User: The target is a bacterial coenzyme Q-binding protein COQ10 START domain-containing protein.

Target sequence: MPRIEKSVSVNAPAEKLFEVLQQAESFAQFLPHARNVQVLERTENGVLVEWEVIAPGVGMPVRWKSRHTIDAANHRVTMQPEGDSLVKLNGEWRVEPEGAGSKLAAILDYEANVPPMFASLAQNAVNTIIQDWLNGFKQRAEG

Starting minibinder sequence: DDEEIFRAAFESAIDFIASFMRAQGDAPFTPEEIRRSLRNLVRAVVKEIREERRRRRRRRRSQ

Predicted structure:
């Protein structure tokens, strides 16, 4: 099960960046590749979100449901897949103070139910999405 | 053999799209999205097959 660990330095306070990570209703406005992001359910400690993402390099719309759980004490948002989907992302987005700014880290495992000859294509698409999302969250928080 | 590469890529892309549509249920694929996805998948697979064949030829020649 492939793991993605990527991070970016953000010129904004950790609390502001953490707030941006929680605004799922706004994600499609600023996250690249995200065509639609809809909150389906609100819970005491998070949301159930339906993502629709256009896979870079391919152009396929991919839809899945993800439960986002907020861990405010540790400045992290976890993502846990729910239901059937072609791609499943499991793990977290973590915020750490870094000087006067912050650091955003993505620590995710992914599963792509694709034929083996498309495995590299799927891996490349997921890596591109996560890197571009890190940059998207950065730009939104700095903005 | 370009025809063999293209046929394999085309069949794999069709199978993948069919599986994807089944897995997503009410997937909002338009005819244009299907055409675009098929073209891009075939192109990507042909590129990968050709690169793998080049790597194998290079290894055999250096042995």
């Amino acid at each position: 099960m492939p793991r993605i660990e990527k991070s970016v330095s953000v010129n904004a306070p950790a609390e502001k960046l953490f707030e941006v990570l929680q605004q799922a209703e706004s994600f499609a406005q600023f996250l690249p590749h995200a065509r639609n992001v809809q909150v389906l359910e609100r819970t005491e400690n998070g949301v159930l979100v339906e993502w629709e993402v256009i896979a870079p390099g391919v152009g396929m719309p991919v839809r899945w449901k993800s439960r986002h759980t907020i861990d405010a004490a540790n400045h992290r948002v976890t993502m846990q897949p729910e239901g059937d989907s072609l791609v499943k992302l499991n793990g977290e987005w973590r915020v750490e103070p870094e000087g006067a700014g912050s650091k955003l880290a993505a620590i995710l495992d992914y599963e792509a139910n694709v034929p083996p000859m498309f495995a590299s294509l799927a891996q490349n698409a997921v890596n591109t999405i996560i890197q571009d999302w890190l940059n998207g969250f950065k730009q939104r928080a700095e903005g | 053999d370009d025809e063999e590469i293209f046929r394999a890529a085309f069949e794999s892309a069709i199978d993948f799209i069919a599986s994807f549509m089944r897995a997503q249920g009410d997937a909002p694929f338009t005819p244009e999205e299907i055409r675009r996805s098929l073209r891009n998948l075939v192109r990507a697979v042909v590129k990968e097959i050709r690169e793998e064949r080049r790597r194998r030829r290079r290894r055999r020649r250096s042995q």

The structures and binding changes are all computed, not measured, and reflect how a structure prediction model rates each variant's interface.

What does L41I, in the binder's second helix, do?

Advisor: L41I is predicted to be damaging, so the starting design remains the baseline, the running best on which each mutant is built. Isoleucine keeps leucine's size but branches closer to the backbone. Neither design is placed reliably on the target, so contacts cannot explain the difference.

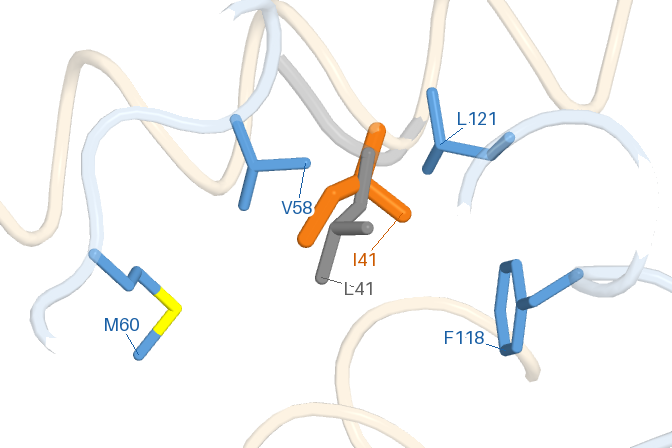
Binder mutation L41I, with the old side chain gray, the new one orange and target residues V58, M60, F118 and L121 blue. The close-ups each come from a single predicted structure, whose polar contacts are dashed; the discussion ignores those that don't recur across predictions.

User: What about N40D, next door?

Advisor: Computed binding goes down, and N40 stays. The mutation turns a neutral amide into a negative carboxylate of similar shape, but the docking is too uncertain, before and after, to say what that charge meets.

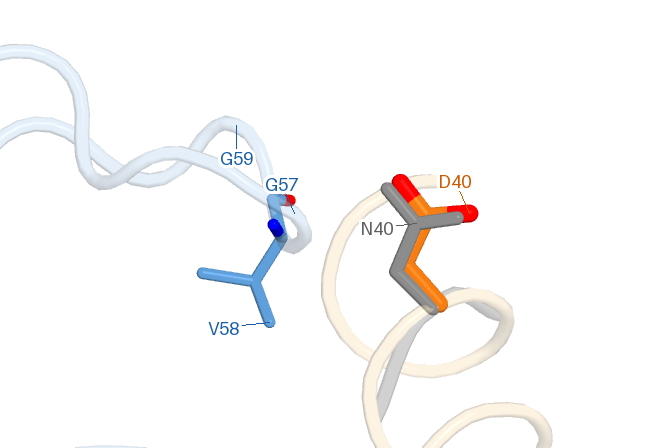
Binder mutation N40D with target residues G57, V58 and G59.

User: And S12L, in the first helix?

Advisor: It is predicted to be tolerated, with no clear gain, and the baseline is unchanged. A larger, greasy side chain replaces a small polar one, yet the binder still lacks a well-defined position on the target.

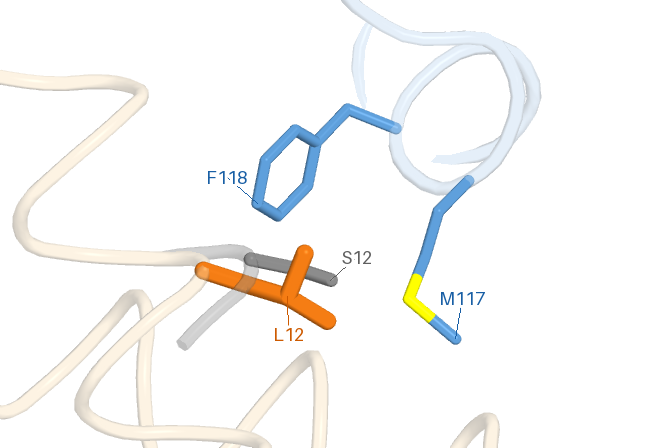
Binder mutation S12L with target residues M117 and F118.

User: What happens with P28F, in the loop between the helices?

Advisor: Predicted affinity rises, and this mutant becomes the baseline. The binder now has a credible placement, with F28 resting against P61 and R63 in a target strand. The aromatic ring may supply a surface to cover the target's proline and the long stem of its arginine. Removing the binder's proline also frees the loop backbone, which could contribute.

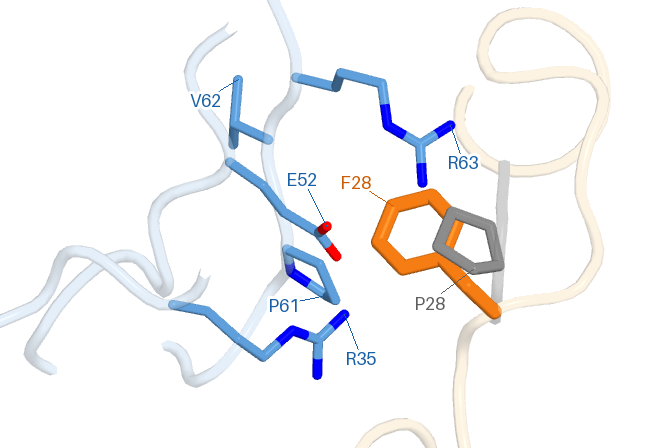
Binder mutation P28F with target residues R35, E52, P61, V62 and R63.

User: How do F20I, F29L and V45W fare together?

Advisor: Computed binding is about the same, so none is kept. In the first helix, F20 lies against target M60, P61, V62 and L86, whereas I20 reaches only M60 and L86. Loop residue 29 keeps target P61 but loses M60, and residue 45, in the second helix, keeps target M117 but loses F118. Binder R36 gains a hydrogen bond to the backbone of target G59, which may help offset the lost packing.

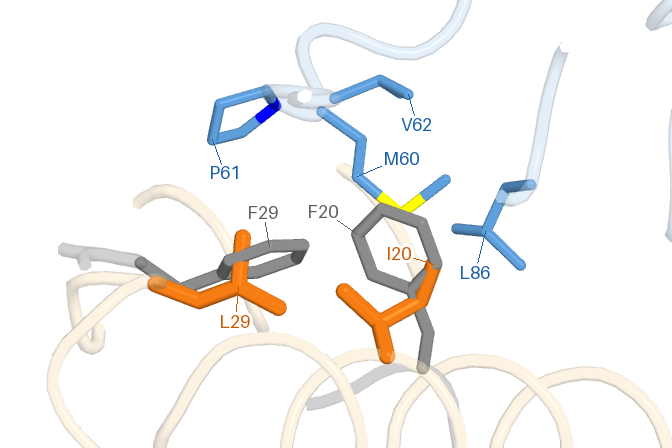
Binder mutations F20I and F29L with target residues M60, P61, V62 and L86.

User: What about F20Q alone?

Advisor: This is a far better predicted binder and the new baseline. Q20 stays against target M60 and L86 while giving up P61 and V62. Hydrogen bonds appear elsewhere: from binder Q24 to target R63, from the backbone of binder F28 to target R35, and from binder S37 to the backbone of target M60.

Removing the bulky ring may let the binder settle against the strand. Size alone seems insufficient, since isoleucine touches the same target residues without a gain, although its companion mutations cloud that comparison. Glutamine's flexibility or polar tip may matter.

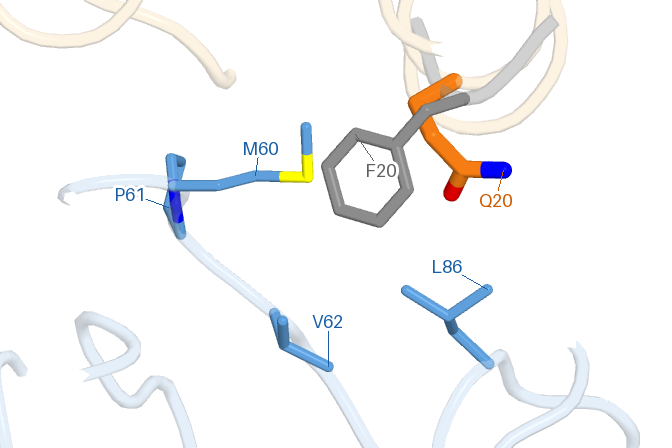
Binder mutation F20Q with target residues M60, P61, V62 and L86.

User: What does A8E do?

Advisor: Predicted affinity holds steady, and A8 stays. Neither side chain makes a lasting target contact from this spot in the first helix, which probably explains why the added charge matters little.

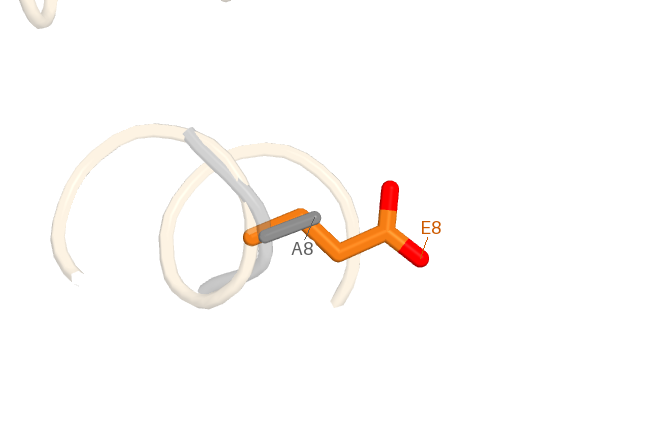
Binder mutation A8E, with no target residue close enough to be drawn.

User: And F28D?

Advisor: Computed binding goes down sharply, so the baseline stands. F28 nestles against target E52, P61, V62 and R63, with its backbone bonded to target R35. D28 only grazes target R35, P61 and R63. Binder Q24 trades its hydrogen bonds with target R63 for bonding to the P61 backbone, and binder S37 stops leaning on target M60. Despite the nearby arginines, this patch appears to favor nonpolar bulk over a short acid that is costly to strip of water.

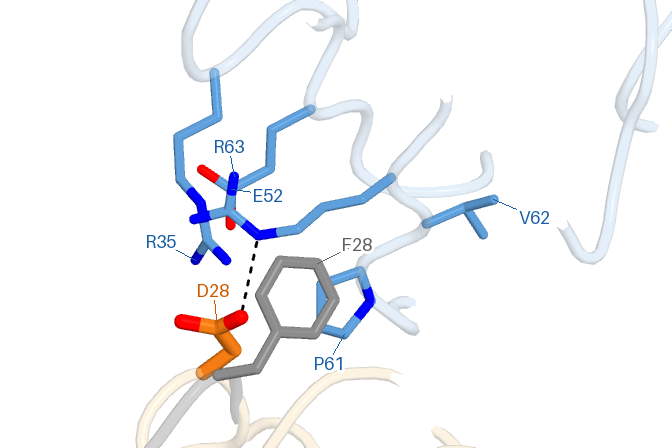
Binder mutation F28D with target residues R35, E52, P61, V62 and R63.

User: What if F28D comes with E33N?

Advisor: The pair is predicted to be severely damaging and is dropped. In the baseline, E33 on the second helix forms a salt bridge with target R35 and touches target P61. Neutral asparagine cannot form that bridge, and the mutant has no dependable placement at all. Since F28D is already very harmful alone, the share due to E33N is unknown.

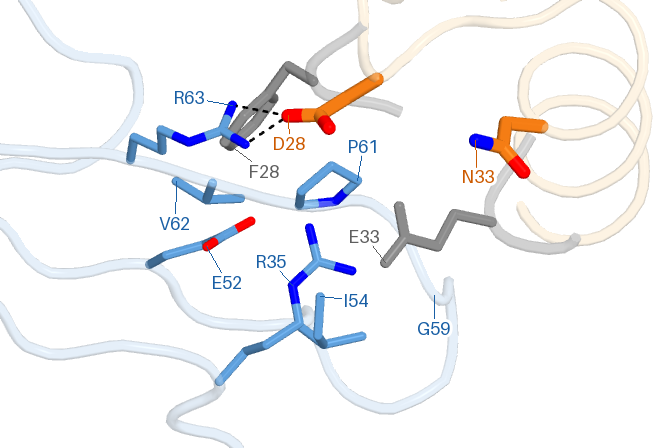
Binder mutations F28D and E33N with target residues including R35, E52, P61 and R63.

User: How does L41V fare?

Advisor: Predicted affinity falls steeply, and L41 is retained. Leucine spans target V58, in a loop, and F118, in a helix. The shorter valine reaches only F118, and binder S12 also loses contact with target M117. Reach probably matters, but the poorer result with isoleucine on the starting design suggests that leucine's shape or helix preference counts too.

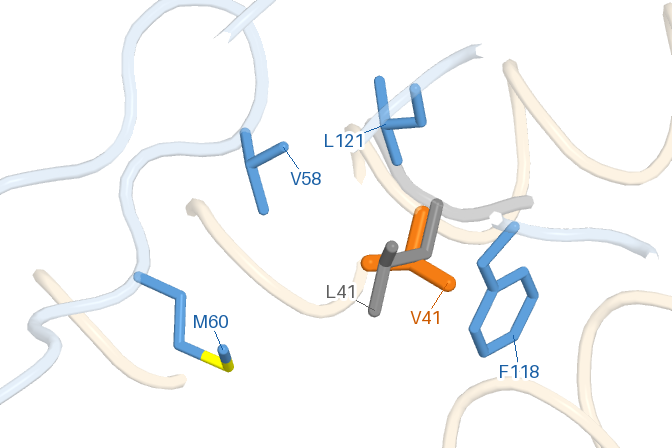
Binder mutation L41V with target residues V58, M60, F118 and L121.

User: What about F28L with E48R?

Advisor: The combination is predicted to be advantageous, and both mutations enter the baseline. L28 lets go of target V62 but preserves the packing with E52, P61 and R63 and the backbone bond to target R35. In the second helix, E48 has no stable partner, whereas R48 hydrogen-bonds to the backbone of target P116 and M117. Binder Q24 shifts its side-chain bond to the backbone of target R63.

Arginine's long reach and hydrogen-bond donors suit exposed backbone carbonyls, but neither mutation can be credited separately.

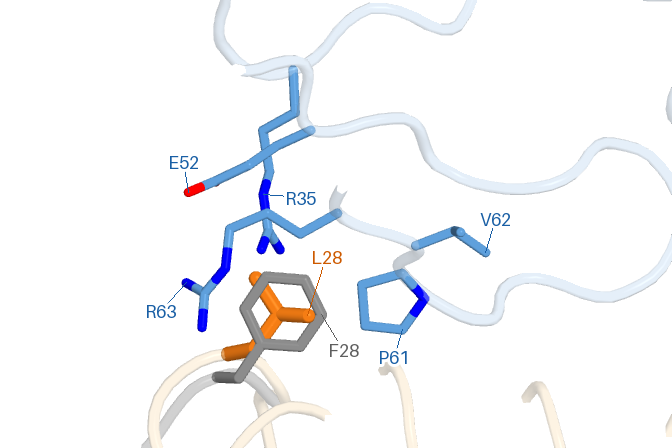
Binder mutation F28L with target residues R35, E52, P61, V62 and R63.

User: What comes of I17V, E33L and V45A?

Advisor: Computed binding goes up, and all three are carried forward. Residue 17, in the first helix, only brushes target M60 either way. L33 gives up the salt bridge to target R35 but adds I54 to its contact with P61. A45 keeps target F118 and loses M117. Elsewhere, binder Q24 gains a hydrogen bond to the backbone of target P61, while binder A44 parts from target L121. The new nonpolar contact or a subtle reseating could be responsible, and the contacts do not settle which.

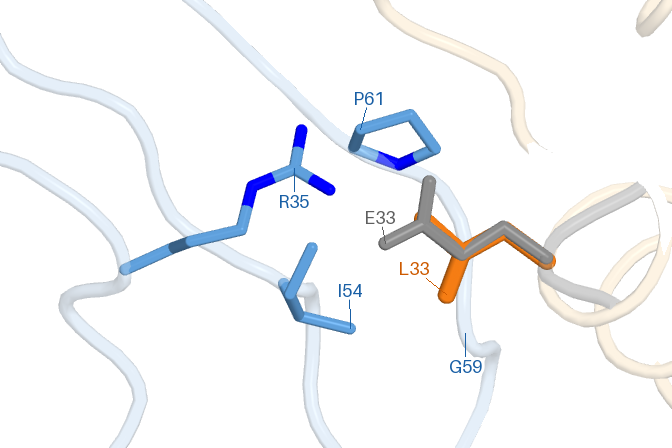
Binder mutation E33L with target residues R35, I54, G59 and P61.

User: And F29Y, R36P and L41A together?

Advisor: This mutant is a far poorer predicted binder and is set aside. In the baseline, F29 covers target M60 and P61, R36 lies against target G59, and L41 bridges target V58 and F118. The mutant cannot be docked with confidence. Proline may distort the second helix, alanine lacks leucine's reach, and tyrosine brings a hydroxyl to a nonpolar contact, so any of them could contribute.

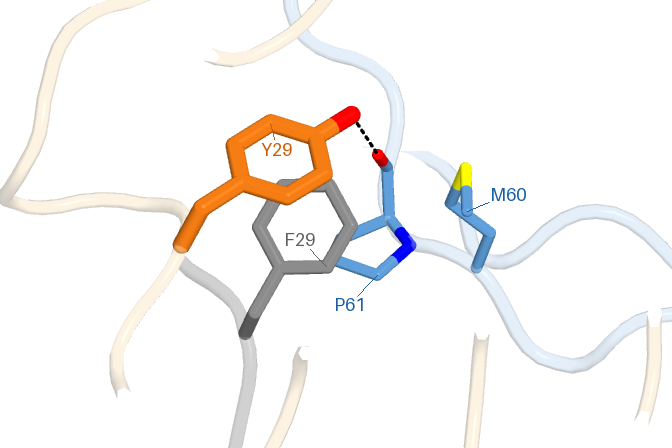
Binder mutation F29Y with target residues M60 and P61.

User: What about N40V with L41G?

Advisor: Predicted affinity falls a long way, leaving the baseline as it is. N40 sits against target G57 and V58 and hydrogen-bonds to their backbone, which valine's side chain cannot do. Glycine removes the side chain that meets target V58 and F118, and may loosen the helix. No trustworthy arrangement emerges for the mutant, and the two effects cannot be separated.

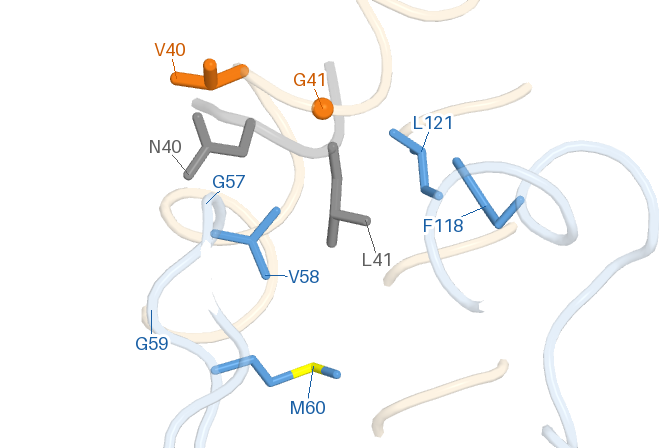
Binder mutations N40V and L41G with target residues including G57, V58 and F118.

User: What does R36V do?

Advisor: It is predicted to be tolerated, though it is not adopted. Arginine rests on target G59, while valine only skims target V58 and G59. That suggests neither the long side chain nor its positive charge is essential here.

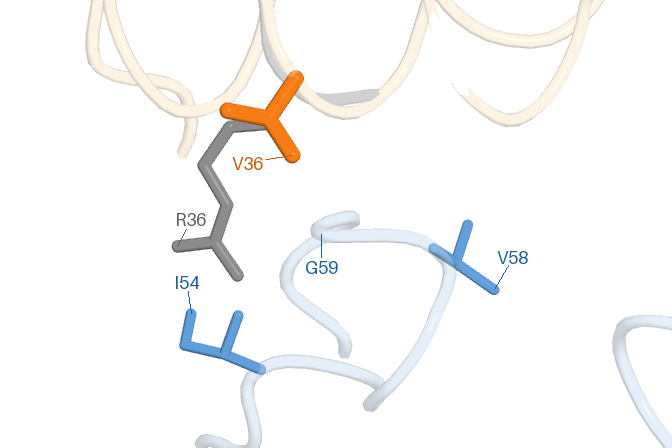
Binder mutation R36V with target residues I54, V58 and G59.

User: How about the reversions L28F, L33E and R48E together?

Advisor: Computed binding hardly moves, so the baseline stays. F28 regains target V62, and E33 exchanges target I54 for the salt bridge with target R35. E48 touches target M117, as R48 does in this baseline, where its earlier hydrogen bonds are absent.

Binder Q24 swaps its bonds to the backbone of target P61 and R63 for bonding to the R63 side chain. Binder A44 recovers target L121, and binder F29 loses target M60. These trades may balance, which cautions against treating L28, L33 or R48 as indispensable.

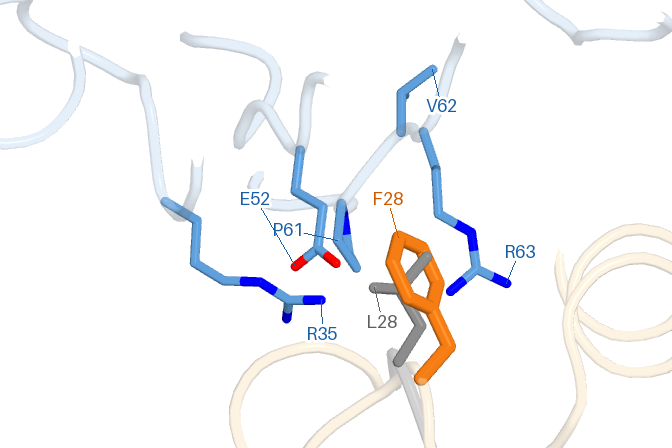
Binder mutation L28F with target residues R35, E52, P61, V62 and R63.

User: And T30S with L33E?

Advisor: Predicted affinity is essentially unchanged, and neither is kept. Loop residue 30 has no persistent target contact in either form. E33 again replaces packing against target I54 with the salt bridge to target R35. Binder Q24 and S37 lose their hydrogen bonds to the backbone of target P61 and G59, respectively. Position 33 seems able to use either a charged or a nonpolar partner.

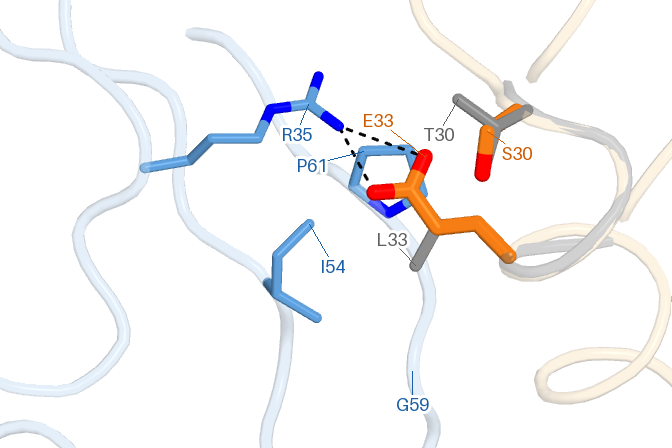
Binder mutations L33E and T30S with target residues R35, I54, G59 and P61.

User: Which design comes out best overall?

Advisor: It is the baseline carrying I17V, F20Q, P28L, E33L, V45A and E48R. It is a far better predicted binder than the start, with a confidently modelled interface.

Final sequence: DDEEIFRAAFESAIDFVASQMRAQGDALFTPELIRRSLRNLVRAAVKRIREERRRRRRRRRSQ

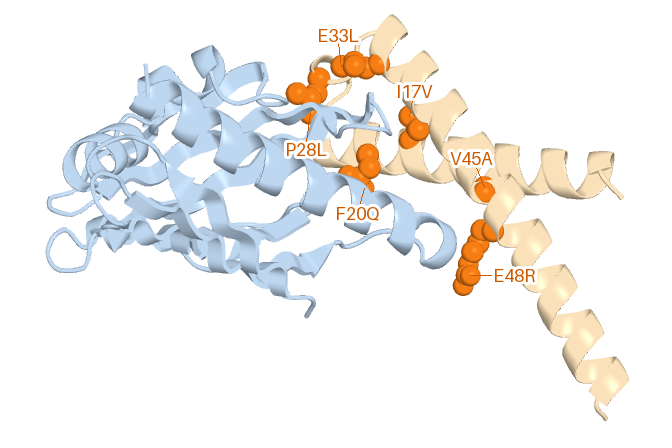
The whole final complex, with the target pale blue, the binder pale orange and side chains that differ from the start as orange spheres.

User: What does this target want from a binder?

Advisor: The predictions favor nonpolar packing combined with hydrogen bonds to the target backbone between G57 and R63. Binder Q24, S37 and N40 provide those bonds through neutral polar side chains. Binder F16 lies among target M60, L86, V114, P115 and F118, binder F29 covers target M60 and P61, and binder S12, R48 and I49 meet target M117. The roles of F16, Q24, S37 and I49 rest on modelled contacts alone, since no mutant changes them.

The clearest predicted preferences in the binder are leucine at 41 to span target V58 and F118, leucine or phenylalanine at 28 against target P61 and R63, and glutamine over phenylalanine at 20 beside target M60 and L86. Position 33 accepts leucine or glutamate, alanine suffices at 45, and positions 8, 30 and 36 show some latitude.

The predictions argue against aspartate at 28 and against shortening L41 or branching it near the backbone. With less certainty, they also disfavor replacing N40 or placing proline at 28 or 36.